Antibody mutations at the surface of Arabidopsis GNAT10

The surface covered by this antibody Fv combined helices, neighbouring loops and short stretches of strand on GCN5-related N-acetyltransferase 10 (GNAT10), a chloroplast protein from Arabidopsis thaliana. All structures and binding effects described here were computed, not measured.

Target sequence: CASTESLTSLTQNNAAEIELKYLVSQHGWDVRRLNRDDEDEIRRVSLVQAEAFHIPLALFDDFFFMFFQAEVLSALLYKLKNSPPDRYACLVAEQTSETETLSSSSVVGVVDVTAQTESSVLRYFPGVEEYLYVSGLAVSKSQRRKKMASTLLKACDVLCYLWGFKLLALRAYEDDAAARNLYSNAGYSVVETDPLWTSTWIGRKRRVLMSKRFS

Starting Fv: VH: EVQLVESGGGLVQPGGSLRLSCAASGFTFSDYYIHWVRQAPGKGLEWVAYISSSGSYTYYADSVKGRFTISADTSKNTAYLQMNSLRAEDTAVYYCAREWDLPDAFDIWGQGTLVTVSS VL: DIQMTQSPSSLSASVGDRVTITCRASQSISSYLAWYQQKPGKAPKLLIYAASSLQSGVPSRFSGSRSGTDFTLTISSLQPEDFATYYCQQSYSTPYTFGQGTKVEIK

Here is the predicted structure of the unmutated complex.
């Protein structure tokens, strides 16, 4: 039928991006892939990520933040340039506009999704050769970031389906109850806590591997 | 402690209008999405509409789109459902429910208010 | 719209029985499914979210599971207070939709 043929035609070039511009549109949030040709958007994404993961310092904090953001931007550019489009995506969230938006640069949340084959994960999933790894989930200072974070995670599920993967994986610090609750509510289950006493160093926090299976 | 209380139900003739209220207490109203869910007598649950925590975004079931309007007044911790052009099939108990952040489940429900549309 | 098909429509069971209710989605909804319990004249009460996670304050005899687009609510040992109607609900995409309900009655 015409809709099937039209969809097939659209997936050959940039048509898949047009058909799937928004992977998820829900609760006033639109989630799409980062536009790799939009230099201003890339910089804004790096700012969102840097602000979310920066550990403020008592002295010279503004100076160190600039270097941290530059490193975040460099890493993002590297992944965008060197990763196949079906093995890496930077997903961005923006507020839904009922009128055509003229401007801009309203990205307020991001998450990275990367195809991986690490044995530290795969050893728990016999028969699985690769998985999608969710990392870098960051939301701006919006009071509604809980709903934004959940919408970003739904978009990861959509991408997992579209790319044909059966497993999503991520890690959260054991003592980060908010992150663990976020992921548990999104359907991720604990696979392994770090072994008792074997990986604990002075000053190093334990992490929890969490996963979500499809099919 | 955490509560939603509906009010404003009653008997109304076809074509009439009614406004339901959903008063919240015990939580920060602006942090949550508020939904309306209805249940016709002896029937199952039917989702009706929601309003986002900011009040900026609304979404409606096709069966009520264009006739019902959801709104909120965050200063009063209250959501509203304005129902216009009521039909007999709108007869139901109307619940308001709070949507928990993830995985978008309704963790708190009001007691419901009955709307009867009859000649 | 995602259609949720629940079965059975009703069942009779005795206290202590293991009860299983199923819900099938018309398309993939990942784990975005909740189970509610409703007693006559009362509002629904959340039991299970994210297909398998138990809501705070809900007895551990309730459990949920997923296999593809098939979801299951299990009550491992039915208690007198469990006689009620149960609904599944998808929250994957709007409009949110409910199953038609399963009434669990005393035998």

Antibody residues carry a VH or VL label, and numbering is sequential along each chain. The starting Fv had no reliably modelled pose, so its contacts were unknown.

The first variant was VH p.Asp101Glu + p.Leu102Phe, both in CDR-H3. Predicted binding stayed just as poor. A longer acid and an aromatic ring did not settle the pose, and neither was kept.

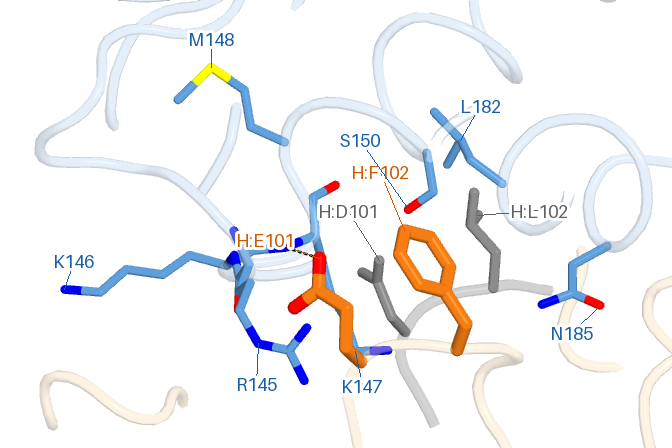
VH p.Asp101Glu + p.Leu102Phe near target Lys146, Lys147 and Leu182, with old side chains gray, new ones orange and target residues blue. These views use one predicted model apiece and draw its polar contacts as dashes; the text goes by what most predictions agree on, which may be fewer bonds.

Next, VH p.Leu102Thr + VL p.Ser53Gln put a small polar residue in CDR-H3 and a longer one in CDR-L2. The pair was expected to make little difference. Placement remained uncertain, and the starting Fv was retained.

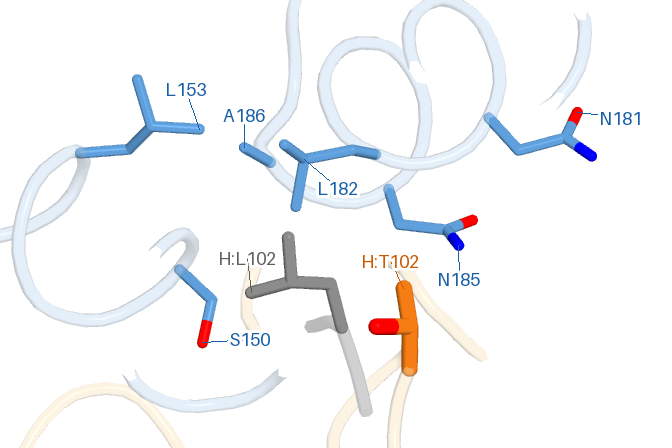
VH p.Leu102Thr with target Ser150, Leu182 and Asn185.

VH p.Ser30Asp + p.Asp101Glu added an acid to CDR-H1 while lengthening the one in CDR-H3. This was an equally poor predicted binder, with no dependable contacts to interpret.

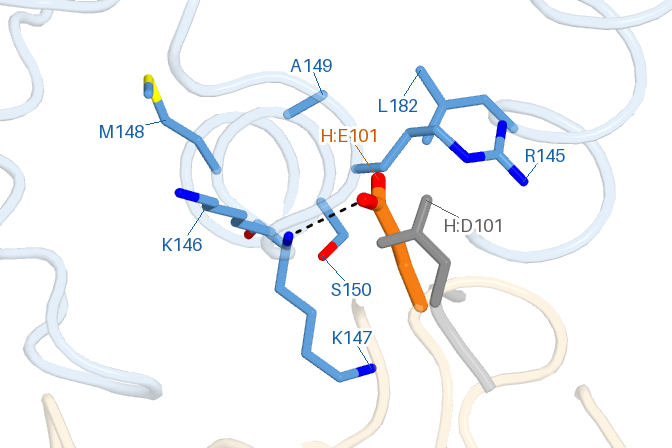
VH p.Asp101Glu with target Arg145, Lys146 and Lys147.

VH p.Asp101Glu + VL p.Ala50Tyr paired the longer acid with a bulky ring in CDR-L2. Predicted binding was again as poor as at the start, and the pose was still unresolved.

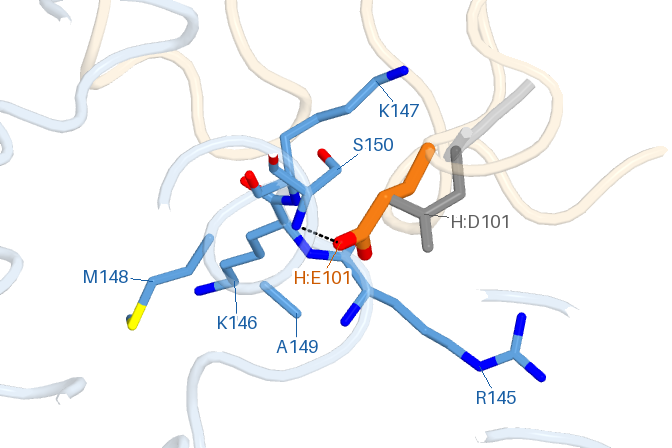
VH p.Asp101Glu beside target Lys146, Lys147 and Ser150.

VH p.Ser53Asp + p.Asp101Glu placed the extra acid in CDR-H2. It was predicted to strengthen binding greatly and became the best design so far. VH Asp53 lay against target Lys146 and hydrogen-bonded to its backbone. VH Glu101 formed a salt bridge with that lysine, and its own backbone hydrogen-bonded to target Lys147. Acids plausibly suited this basic loop, although the glutamate had not helped in earlier pairings and neither mutation was tested alone.

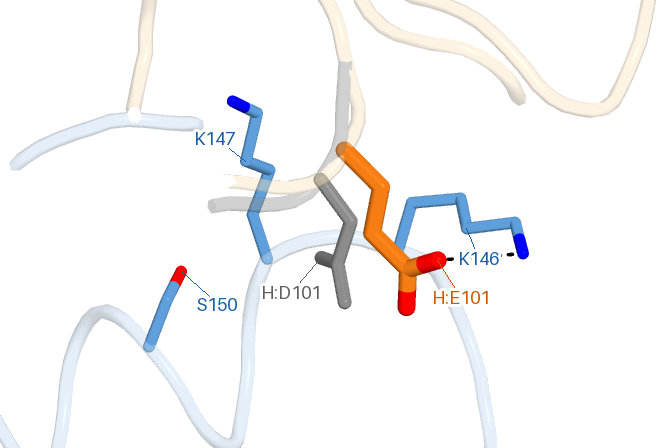
VH p.Asp101Glu with target Lys146, Lys147 and Ser150.

On that background, VH p.Ser52Asp + p.Asp53Ser moved the acid from the position touching target Lys146 to one with no lasting contact. This was probably a poorer predicted binder and was not kept. The pose became uncertain, suggesting that placement of the charge mattered, since net charge was unchanged.

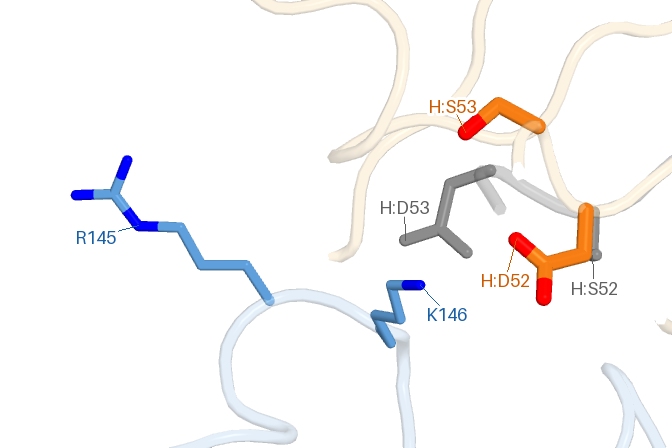
VH p.Ser52Asp + p.Asp53Ser with target Arg145 and Lys146.

VH p.Glu101Asp + p.Asp104Glu shortened the acid paired with target Lys146 and lengthened the one bridging target Lys147 and Lys154. The exchange was expected to hurt and was dropped. No reliable pose remained to show which mutation was responsible.

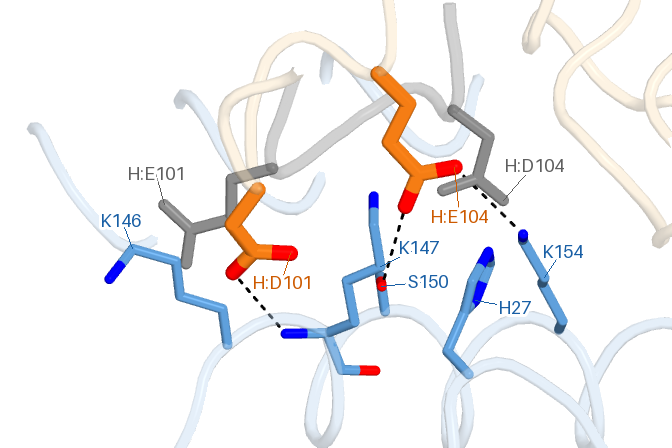
VH p.Glu101Asp + p.Asp104Glu with target Lys146, Lys147 and Lys154.

VH p.Asp31Glu extended a CDR-H1 residue that rested against target Lys146. Predicted binding hardly moved, so the aspartate stayed. The glutamate kept that contact, while VH Glu101 lost its salt bridge and gained contacts with target Lys147. These and nearby shifts may have cancelled out.

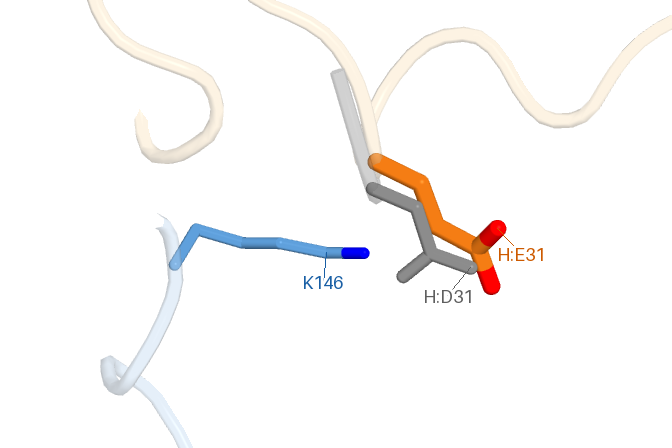
VH p.Asp31Glu with target Lys146.

VH p.Asp53Ser + VL p.Tyr96Trp replaced an acid touching target Lys146 and a CDR-L3 tyrosine hydrogen-bonded to target Gln26 and His27. The result was a comparable predicted binder and was not adopted. The serine made no lasting contact, and the tryptophan lay against the tyrosine's partners without those hydrogen bonds. Added packing here and in CDR-H3 may have offset the losses.

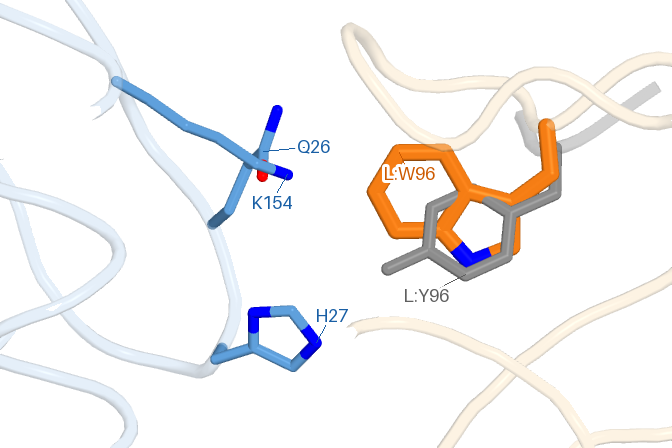
VL p.Tyr96Trp with target Gln26, His27 and Lys154.

Then came VH p.Asp53Ser + VL p.Ser91Tyr + VL p.Ser93Asp. The aspartate had touched target Lys146, the VL Ser91 backbone had hydrogen-bonded to target Lys154, and VL Ser93 had only grazed target Gln26. Together the mutations were predicted to weaken binding greatly and were discarded. The pose was no longer dependable. A large ring may have crowded CDR-L3, but no single cause could be assigned.

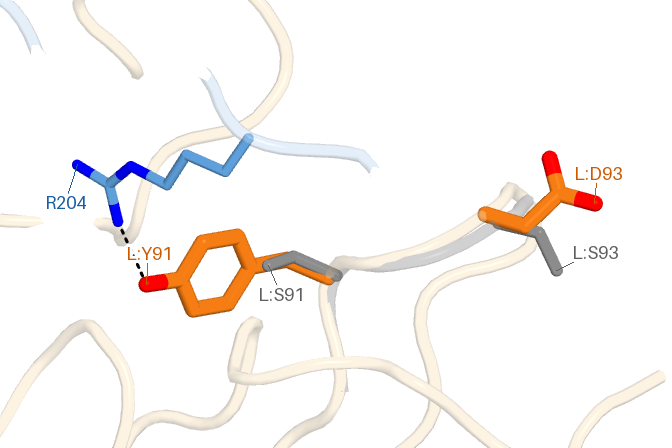
VL p.Ser91Tyr + p.Ser93Asp with target Arg204, the old binder overlaid on the new pose.

Another variant combined VH p.Glu101Asp + VL p.Ala34Asn + VL p.Tyr92Trp. The glutamate had paired with target Lys146, the CDR-L1 alanine had made no lasting contact, and the CDR-L3 tyrosine had rested on target Lys154 and Val158. This was a far better predicted binder and became the best design so far.

VL Trp92 kept the tyrosine's contacts, reached target Asp157 and added a hydrogen bond from its backbone to target Gln26. VH Asp101 gave up the salt bridge but gained hydrogen bonds to target Ser150 and the Lys147 backbone, while VL Asn34 had no steady target partner. The broader indole plausibly covered the helix better, though credit belonged to the combination.

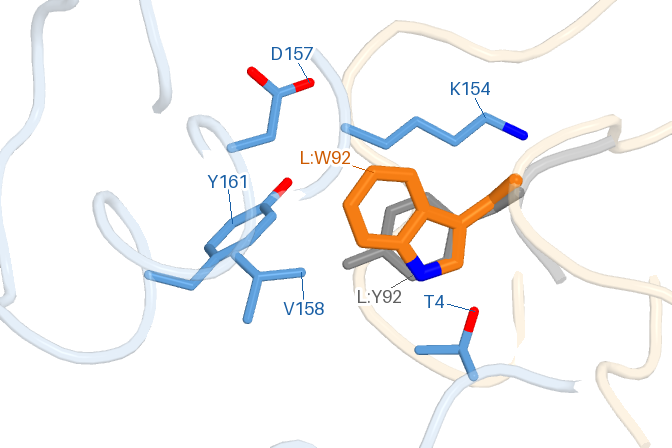
VL p.Tyr92Trp with target Lys154, Asp157, Val158 and Tyr161.

VH p.Leu102Met changed a residue nestled among target Ser150, Leu182, Asn185 and Ala186. It was expected neither to help nor to hurt much, and leucine stayed. Methionine touched the same residues but lost a backbone hydrogen bond to target Asn185. Either aliphatic side chain apparently fitted this patch.

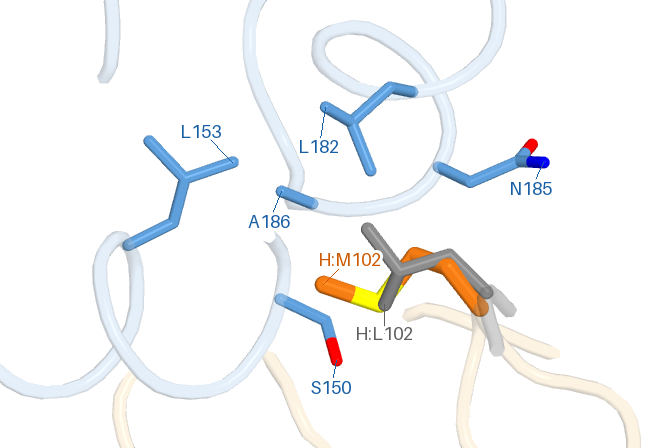
VH p.Leu102Met with target Ser150, Leu182, Asn185 and Ala186.

VH p.Asp104Glu, now alone, lengthened the acid between target Lys147 and Lys154. It was predicted to strengthen binding slightly and joined the best design so far. The salt bridges persisted, VH Ser56 gained a hydrogen bond to target Arg145, and contacts around target His27 rearranged. The extra methylene may have eased the fit in this background. Its earlier pairing with VH p.Glu101Asp had been expected to hurt, so the intervening VL mutations seemed to matter.

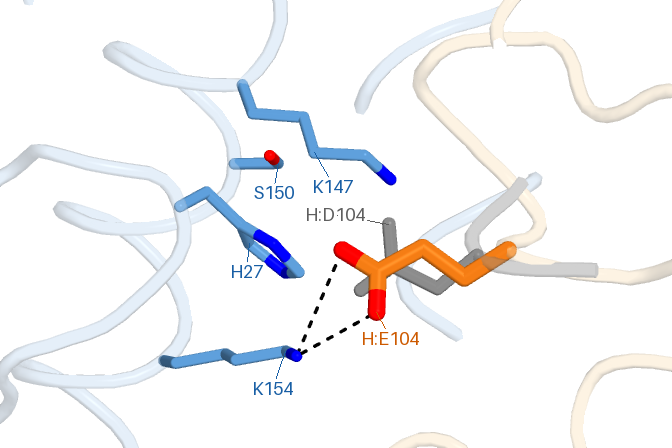
VH p.Asp104Glu with target His27, Lys147 and Lys154.

VH p.Asp31Glu + p.Asp53Ser + p.Tyr59Asp altered CDR-H1 and CDR-H2. VH Asp31 had hydrogen-bonded through its backbone to target Lys146, VH Asp53 now formed a salt bridge with that lysine, and VH Tyr59 had no lasting contact. The set was expected to hurt slightly and was left behind. VH Glu31 formed a salt bridge with target Arg145, but the other new residues found no steady partner. Reduced packing around target Lys146, including from CDR-H3, may have outweighed that gain.

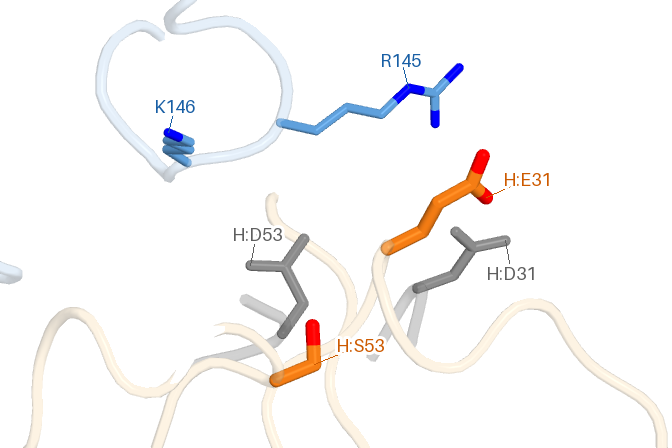
VH p.Asp31Glu + p.Asp53Ser with target Arg145 and Lys146.

VH p.Ser52Tyr + p.Asp53Ser enlarged a serine with no regular target contact and removed the acid paired with target Lys146. Predicted binding was about the same, and the pair was not kept. VH Tyr52 leaned on that lysine, so aromatic packing may have compensated for the lost salt bridge and a lost hydrogen bond to target Arg145.

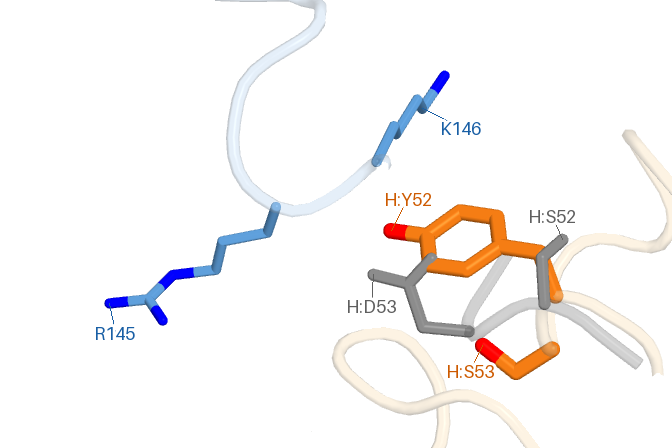
VH p.Ser52Tyr + p.Asp53Ser with target Arg145 and Lys146.

The best design overall carried VH p.Ser53Asp + p.Asp104Glu and VL p.Ala34Asn + p.Tyr92Trp, with VH position 101 back at aspartate. It was a far better predicted binder than the start, with a confidently modelled interface.

Final Fv: VH: EVQLVESGGGLVQPGGSLRLSCAASGFTFSDYYIHWVRQAPGKGLEWVAYISDSGSYTYYADSVKGRFTISADTSKNTAYLQMNSLRAEDTAVYYCAREWDLPEAFDIWGQGTLVTVSS VL: DIQMTQSPSSLSASVGDRVTITCRASQSISSYLNWYQQKPGKAPKLLIYAASSLQSGVPSRFSGSRSGTDFTLTISSLQPEDFATYYCQQSWSTPYTFGQGTKVEIK

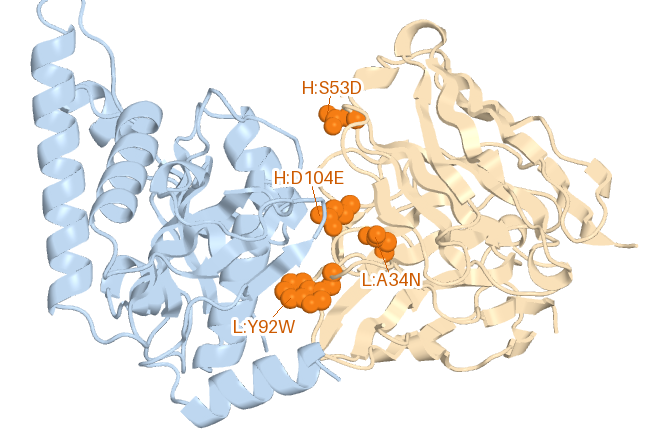
The final complex, with GNAT10 pale blue, the Fv pale orange and side chains differing from the start as orange spheres.

The predictions favored acids facing the target's lysines: VH Asp53 at Lys146, VH Glu99 at Lys147, and VH Glu104 between Lys147 and Lys154, with VH Asp101 hydrogen-bonding alongside. Around them, the favored interface had an aliphatic side chain at VH 102 against target Leu182 and Ala186, a broad aromatic at VL 92 over target Lys154, Asp157 and Val158, and aromatics at VH 50, VH 57 and VL 96 around target His27. Small polar residues at VL 30 and 31 hydrogen-bonded to target Lys212.

The models argued against losing contact with target Lys146 without replacement packing. More tentatively, since these changes came in combinations, they disfavored shifting the acid from VH 53 to 52 or pairing a bulky VL 91 with an acidic VL 93. The preferred acid length in CDR-H3 appeared to depend on the rest of the interface, and well-placed charges were favored over extra negative charge alone.